# A nanobody against a DUF11 domain

A surface rich in alanine, serine and valine poses a chemical problem: its small side chains give a binder little to grip, and its polar backbone needs hydrogen-bond partners once buried. Such a site lies along the N-terminal segment and neighbouring strands of our target, a DUF11 domain-containing protein from an unclassified Novosphingobium.

Target: MLAAALSATKTSRVISDPVNGTTNPKMIPGATIEYCIAVSNAAGSAAATSVAVNDPLPANLTFDAGFGVKTNGSVVSGVCQADGTGVGDFTSNTVTGTIASVAASETKTLVFRASIN

Starting nanobody: QVQLVESGGGSVQAGGSLRLSCAASGNTSSIRISGWFRQGPGKEREGVASILSDPVIIYYTDSVKGRFTISQDNAKNTIYLQMNSLKPEDTAMYFCAGGNGRYLSLLQPESYAYWGRGTQVTVSS

In silico complex, binder last:
Amino acid sequence: MLAAALSATKTSRVISDPVNGTTNPKMIPGATIEYCIAVSNAAGSAAATSVAVNDPLPANLTFDAGFGVKTNGSVVSGVCQADGTGVGDFTSNTVTGTIASVAASETKTLVFRASIN
Amino acid sequence: QVQLVESGGGSVQAGGSLRLSCAASGNTSSIRISGWFRQGPGKEREGVASILSDPVIIYYTDSVKGRFTISQDNAKNTIYLQMNSLKPEDTAMYFCAGGNGRYLSLLQPESYAYWGRGTQVTVSS
Repeated sequence: MLAAALSATKTSRVISDPVNGTTNPKMIPGATIEYCIAVSNAAGSAAATSVAVNDPLPANLTFDAGFGVKTNGSVVSGVCQADGTGVGDFTSNTVTGTIASVAASETKTLVFRASIN
Repeated sequence: QVQLVESGGGSVQAGGSLRLSCAASGNTSSIRISGWFRQGPGKEREGVASILSDPVIIYYTDSVKGRFTISQDNAKNTIYLQMNSLKPEDTAMYFCAGGNGRYLSLLQPESYAYWGRGTQVTVSS
């Protein structure tokens, strides 16, 4: 029986901060951080469908509702893209979303932003 | 090490529900992935549901999507499998599993180092 073989990583990058703007921004209070959860499926595996992701938000962060939660995005040259057309949610202080399909050898992403309190 | 003990199995008529529990003890902080597997008579063990701990990523085998729900209670070191709309095909010994390796593949038994003894689920038509 062929099955999906999924693995995941979570990464982040600083988008801006109140002192430096977007130029070499630092992780200081008021900074905006973009988080990326990347889900990969191994070569030769069955496609995975309806992959559920839940990511509770730490107390020191405030969710960016204007950016929202974007699912089914891509990774290009190792860089997580905020290009997903799927829509996740933020409820009960938790980022949630479903990645619709991850084919063999494919990586799909869930991306959201938060600010440092 | 880690010990896993399943409970909640039993006999039920088709369409019914059961909730399986898996209590973990020992060095439970090392568990990064947990899952449920099942083995029917004369069949190979197959993955049913897996949950990765950080971020929380949940995946189900196709035959149970929409009917089964895996969840965890970290305060009790317990994972659960809520099994609804049960079918005779769901009849199997159900095993709880846990893993702690660097590469963690959902629904792949190779990712799981710790296994319970199993609990029987029987669904009559």

All structures and outcomes here come from computation, and no affinity is measured. Numbering runs sequentially along each chain, without an antibody scheme. Substitutions are always in the nanobody, and each trial is compared with the parent sequence, the best design so far.

## CDR2 and the strand edge

Problem 1. Val56 packs against target Asn54, and their backbones are hydrogen-bonded. What does Val56→Gln do?

Solution. Predicted binding is improved, and Gln56 is carried forward. It keeps both interactions and adds a side-chain hydrogen bond to target Asn54. An amide can pair with another amide as valine cannot, which probably explains the gain.

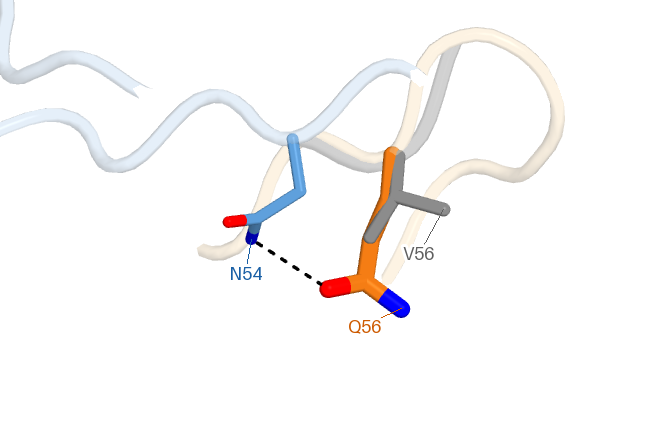
Val56→Gln beside target Asn54, with the old side chain gray, the new one orange and target residues blue. In every panel, a dashed line is a polar contact in that particular model; only those that persist from model to model count as bonds in the text.

Problem 2. Ile58 pairs its backbone with target Ala52, while Leu107 grazes target Ala4. How do Ile58→Leu and Leu107→Asn fare together?

Solution. Computed binding goes up, and both substitutions enter the parent sequence. Leu58 adds packing on target Ala52, and Asn107 bonds to the target's Met1 backbone and packs on its Ala3. The backbone bond to target Leu6 passes from nanobody Leu106 to Leu104, and a like-charge approach between nanobody Asp54 and target Asp55 disappears. Either substitution could be responsible.

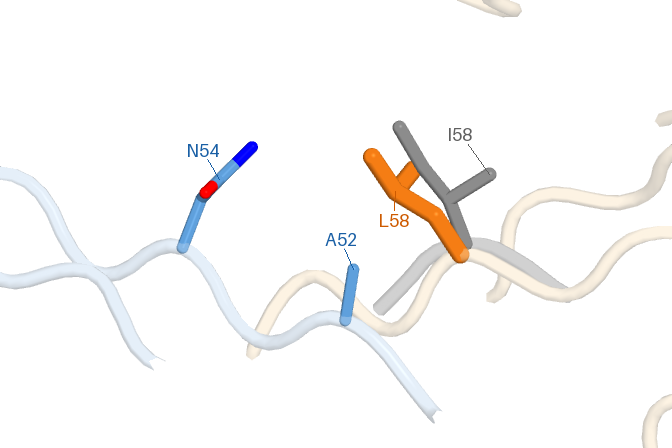
Ile58→Leu with target Ala52 and Asn54.

Problem 3. Ile57 rests on target Ala8 and Val53, and Tyr59 on target Ala4, Leu6, Ala48 and Val51. What follows from Ile57→Phe with Tyr59→Phe?

Solution. The pair is predicted to be severely damaging, and no reliable pose emerges. A rigid ring may be too bulky at 57, though the loss of the hydroxyl at 59 could also matter.

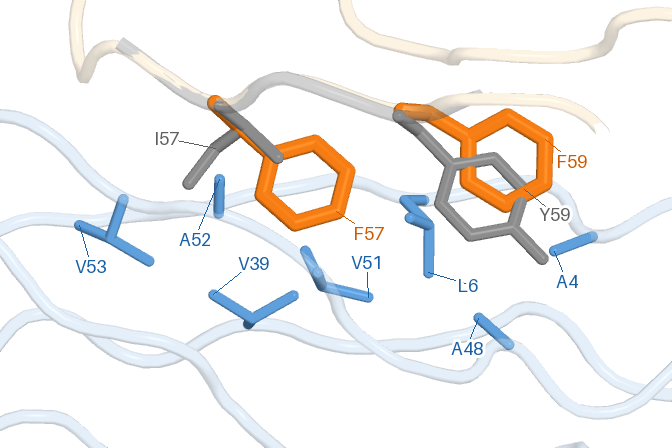
Ile57→Phe and Tyr59→Phe, laid onto the parent's pose, with target Leu6, Val39, Val51 and Val53.

## Contacts across both loops

Problem 4. Pro55 packs on target Ala8, Thr9, Lys10 and Ile37. Arg102 skims target Leu6 and Ser7, and Asn107 contacts target Met1 and Ala3. What is the effect of Pro55→Ala, Arg102→Tyr and Asn107→Trp?

Solution. This variant is far inferior by the score, and its placement is uncertain. Alanine lacks proline's packing surface and rigidity, and tryptophan lacks asparagine's amide, but the trial cannot apportion blame.

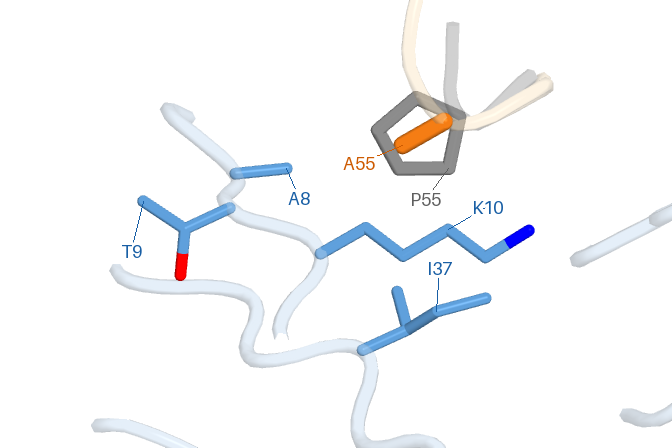
Pro55→Ala with target Ala8, Thr9, Lys10 and Ile37.

Problem 5. Tyr59 covers the patch around target Val51, Leu104 pairs its backbone with target Leu6, and Leu106 brushes target Ala4. How does the design respond to Tyr59→Phe, Leu104→Ile and Leu106→Phe?

Solution. Predicted binding is reduced. Phe59 keeps the ring's packing and Phe106 remains marginal, but position 104 loses its backbone bond and Asn107 lets go of the target's N-terminus. This suggests a slightly displaced CDR3, with no single cause isolated.

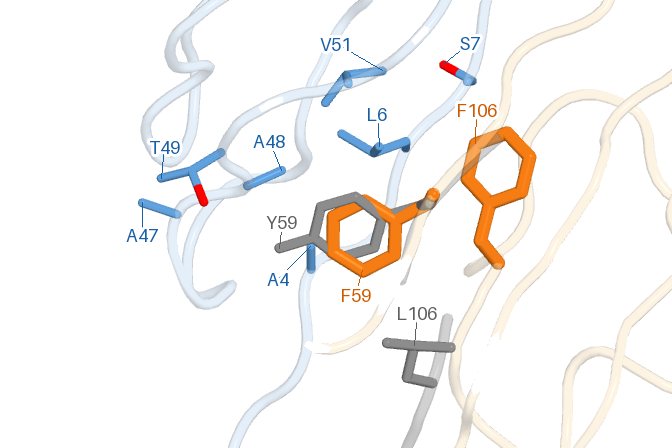
Tyr59→Phe and Leu106→Phe near target Ala4, Leu6, Ala48 and Val51.

Problem 6. Leu58 lies on target Ala52, Arg102 skims target Leu6 and Ser7, and Asn107 bonds to target Met1. What comes of Leu58→Phe, Arg102→Gly and Asn107→Arg?

Solution. Computed binding goes down sharply. Phe58 reaches target Asn54, and nanobody Gln56 loses its side-chain bond there, perhaps through crowding. Arg107 exchanges the Met1 bond for one to target Ser45, while Gly102 may loosen the loop.

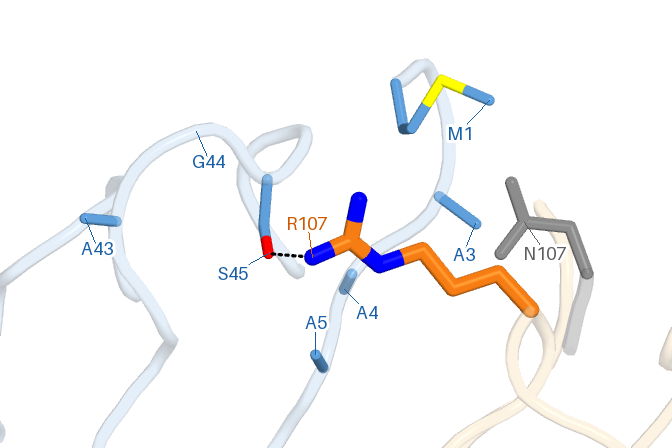
Asn107→Arg near target Met1, Ala3 and Ser45.

Problem 7. Tyr103 packs on target Ser7, and Leu106 lightly contacts target Ala4. What happens with Tyr103→Arg and Leu106→Arg?

Solution. The substitutions are predicted to be highly damaging. The pose shifts, Arg103 finds no steady partner, and Arg106 only grazes target alanines. CDR2 also loses packing on target Ser7, Ala8 and Val51. This uncharged stretch probably offers arginine little in return.

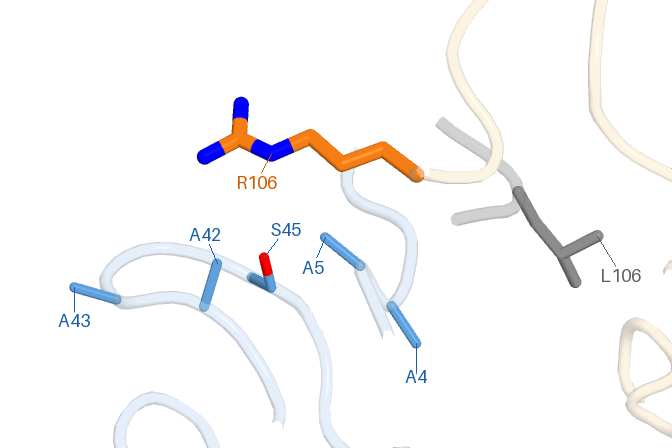
Leu106→Arg near target Ala4, Ala5 and Ala42, with the old binder laid onto the new pose.

Problem 8. Leu52 packs on target Ser7, Tyr59 on the patch around target Val51, and Asn107 on target Ala3. How do Leu52→Ala, Tyr59→Asp and Asn107→Asp compare with the parent sequence?

Solution. They are greatly inferior by the score, with no trustworthy pose. A plausible cost is placing a carboxylate, which is hard to strip of water, on the nonpolar patch at 59. The other substitutions may contribute.

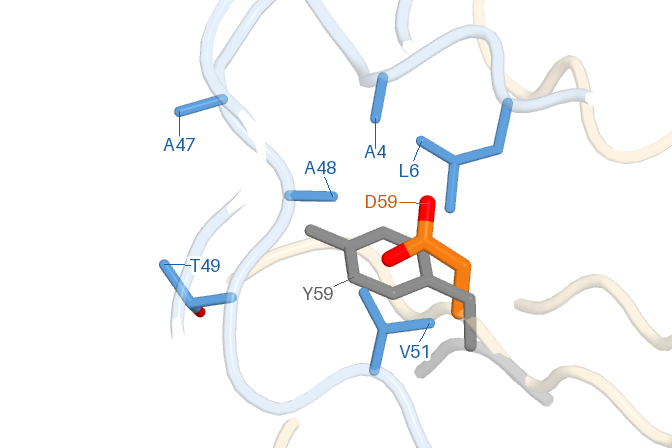
Tyr59→Asp with target Ala4, Leu6, Ala48 and Val51.

## CDR3 beside the N-terminal alanines

Problem 9. Arg102 skims target Leu6 and Ser7, Leu104 bonds to the target's Leu6 backbone, and Ser105 packs on target Ala5. What do Arg102→Lys, Leu104→Ile and Ser105→Asn do?

Solution. The combination is predicted to be advantageous and becomes the parent sequence. Ile104 keeps the backbone bond, while Lys102 and Asn105 touch the target only lightly. The new packing appears in CDR2, where Ile57 reaches target Val39 and Val51, so the benefit may be indirect. Ile104 also appears in the inferior variant of trial 5, so it guarantees nothing alone.

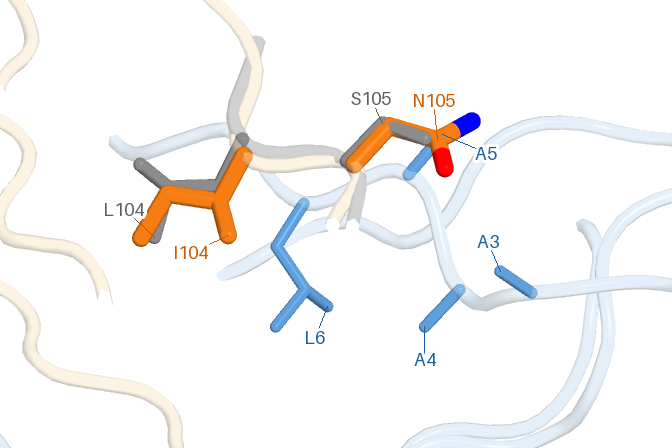
Leu104→Ile and Ser105→Asn along target Ala3, Ala4, Ala5 and Leu6.

Problem 10. Asn105 sits loosely beside target Ala3, Ala4 and Ala5. What is the result of Asn105→Ile?

Solution. Predicted binding is strongly reduced. Ile105 packs on target Ala5, but nanobody Ile57 loses target Val39 and Val51. A branched hydrophobic residue here may reseat the nanobody, buying a local contact at the expense of distant ones.

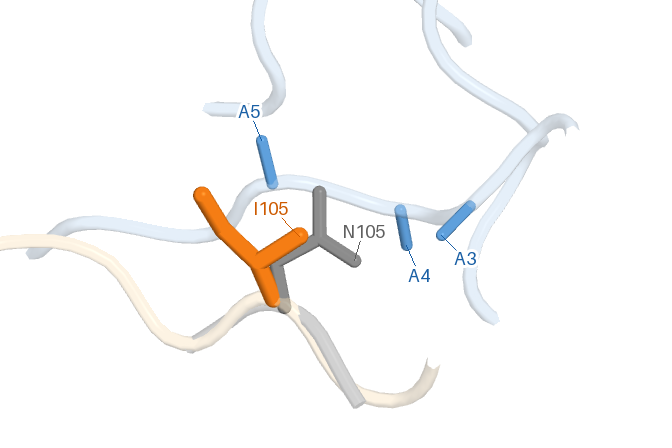
Asn105→Ile beside target Ala3, Ala4 and Ala5.

## The side chains of CDR2

Problem 11. Gln56 bonds to target Asn54, and Ile57 nestles among target Leu6, Ala8, Val39, Val51 and Val53. How do Gln56→Val and Ile57→Leu fare?

Solution. Computed binding goes down steeply. Val56 gives up the side-chain bond gained in trial 1. Leu57 picks up target Ser7 but leaves target Val51 and Val53, suggesting that the position of the branch matters as well as hydrophobicity.

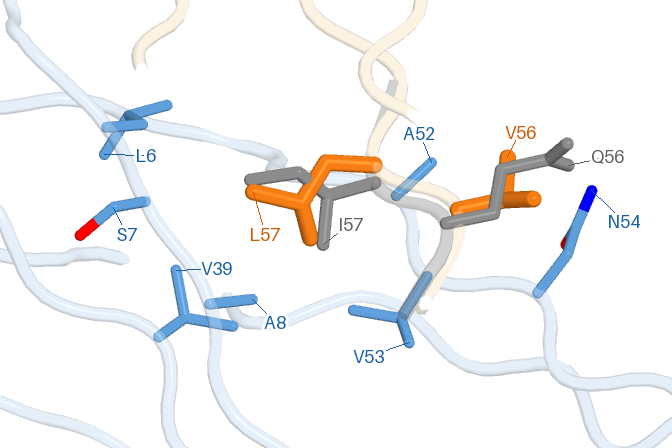
Ile57→Leu and Gln56→Val with target Leu6, Val39, Val53 and Asn54.

Problem 12. Leu52 touches target Ser7, and Pro55 sits against target Ala8, Thr9, Lys10 and Ile37. What follows from Leu52→Ile with Pro55→Tyr?

Solution. The pair is far inferior by the score, and the nanobody cannot be placed with confidence. As in trial 4, proline's compact ring may be needed to shape the loop, although neither trial changes it alone.

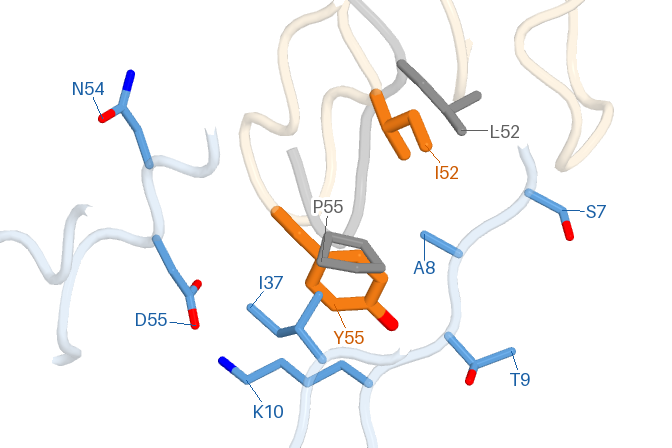
Pro55→Tyr and Leu52→Ile near target Ser7, Ala8, Lys10 and Ile37.

Problem 13. Leu58 packs and pairs with target Ala52, while Lys102 skims target Leu6 and Ser7. What is the effect of Leu58→Tyr and Lys102→Ile?

Solution. Predicted binding is much reduced. Ile102 remains peripheral. Tyr58 spreads onto target Asn54, and Gln56 loses its side-chain bond, just as with Phe58. The repetition suggests that a ring at 58 interferes with the amide pairing.

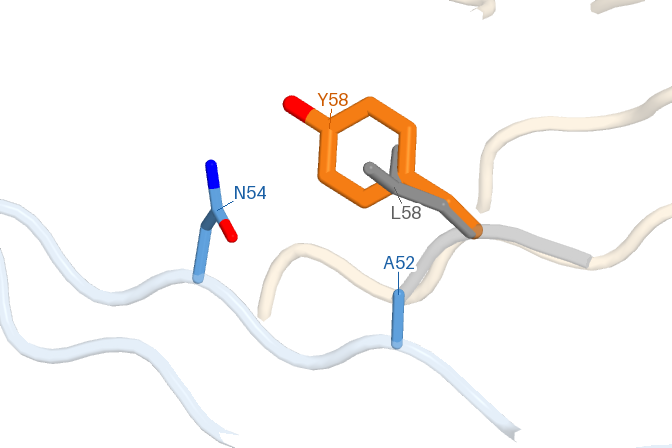
Leu58→Tyr with target Ala52 and Asn54.

## CDR3 and the strand around target Ser7

Problem 14. Gly101 has no steady contact with the target. What does Gly101→Arg do?

Solution. It is predicted to be severely damaging. Arg101 finds no partner either, yet nanobody Leu52 loses target Ser7, and Pro55 loses target Ala8 and Thr9. Glycine may permit a loop conformation that supports CDR2.

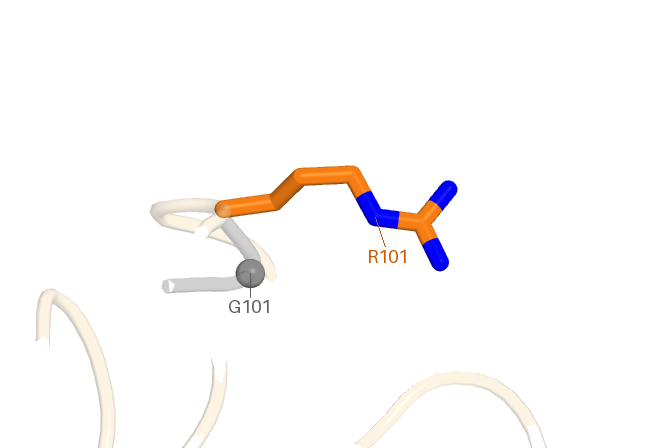
Gly101→Arg, with no target residue near enough to draw.

Problem 15. Lys102 makes only glancing contact with target Leu6 and Ser7. What comes of Lys102→Arg?

Solution. Predicted binding is essentially unchanged, and the parent sequence keeps lysine. Arginine makes the same light contacts. The gain in trial 9 therefore probably comes from position 104, 105 or both.

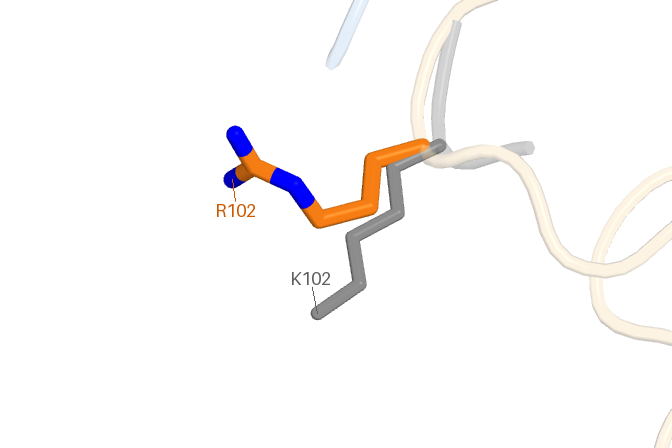
Lys102→Arg, with no target residue close enough to show.

Problem 16. Gln56 bonds to target Asn54, and Tyr103 packs on target Ser7. How does the design respond to Gln56→Val with Tyr103→Ile?

Solution. Computed binding goes down a long way. The amide bond disappears, Ile103 merely brushes the strand, and Leu52 and Pro55 lose packing on target Ser7, Ala8 and Thr9. Trial 1 implicates valine, and losing the tyrosine ring may add to the cost.

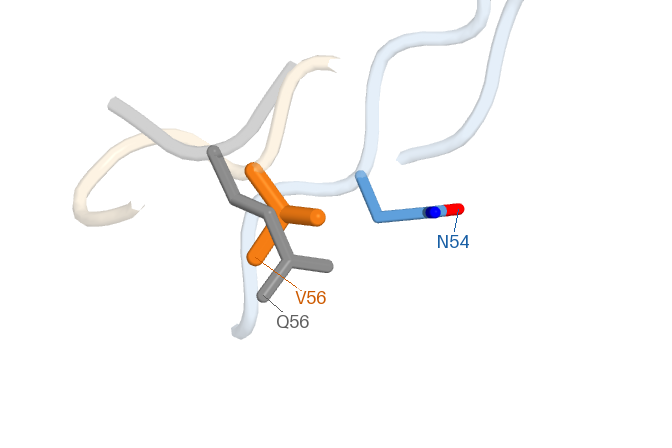
Gln56→Val beside target Asn54.

Problem 17. Ile104 pairs its backbone with target Leu6. What happens with Ile104→Phe?

Solution. The variant is markedly inferior by the score. Phe104 keeps the bond and adds packing on target Leu6 and Ser7. However, Leu52 and Pro55 lose contacts along that strand, and nanobody Asp54 again approaches target Asp55. The ring seems to push CDR2 out of place.

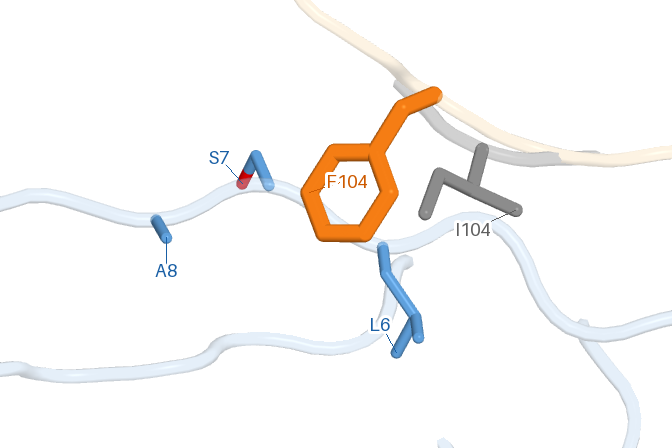
Ile104→Phe with target Leu6, Ser7 and Ala8.

Problem 18. Leu58 packs on target Ala52, while Ile104 and Asn107 bond to the backbone of target Leu6 and Met1, respectively. What is the result of Leu58→Thr, Ile104→Tyr and Asn107→Arg?

Solution. Together they are predicted to be highly damaging. Thr58 keeps its backbone pairing but loses the packing, and Tyr104 and Arg107 trade hydrogen bonds for packing. Leu52 and Pro55 slip as they do with Phe104, so the ring is a likely contributor.

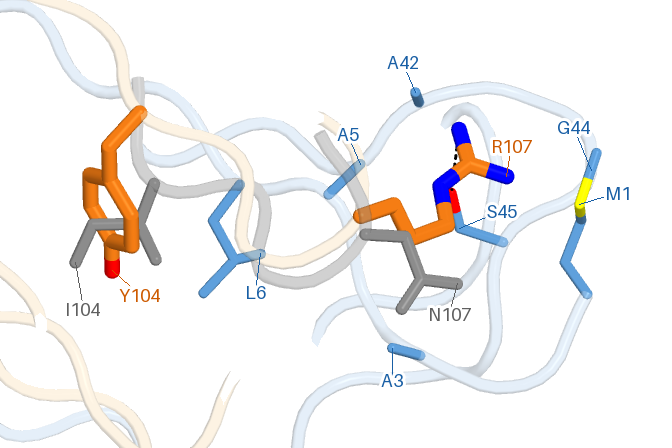
Asn107→Arg and Ile104→Tyr near target Met1, Ala3 and Leu6, with the old binder laid onto the new pose.

## What the target wants

The best design is that of trial 9, carrying Val56→Gln, Ile58→Leu, Arg102→Lys, Leu104→Ile, Ser105→Asn and Leu107→Asn. Its modelled interface is confident, and its predicted binding is greatly improved over the start.

Final nanobody: QVQLVESGGGSVQAGGSLRLSCAASGNTSSIRISGWFRQGPGKEREGVASILSDPQILYYTDSVKGRFTISQDNAKNTIYLQMNSLKPEDTAMYFCAGGNGKYINLNQPESYAYWGRGTQVTVSS

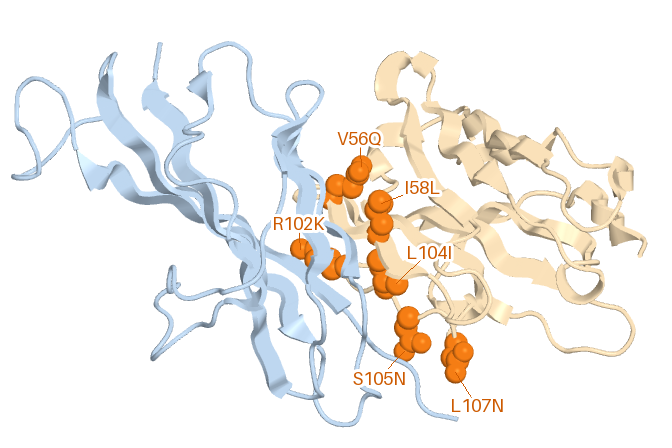
The final complex, with the target pale blue, the binder pale orange and side chains that differ from the start as orange spheres.

The predictions favor backbone pairing on both sides of the site: nanobody positions 56 and 58 with target Asn54 and Ala52, and position 104 with target Leu6. In CDR2 they favor an amide at 56, isoleucine at 57 for the nonpolar cluster, and leucine at 58. Leu52, Pro55 and Tyr59 supply further packing, though none is tested alone. Tyr59 and framework Lys65 also bond to target Thr49.

In CDR3 they favor glycine at 101, an aliphatic residue at 104 and a small polar one at 105. With less direct evidence, they favor tyrosine at 103 and asparagine at 107 for the target's N-terminus. Position 102 tolerates lysine or arginine.

The models argue against rings at 58 and 104, and less clearly at 57, against new charges facing the uncharged surface, and against extra CDR3 packing that costs CDR2 its fit.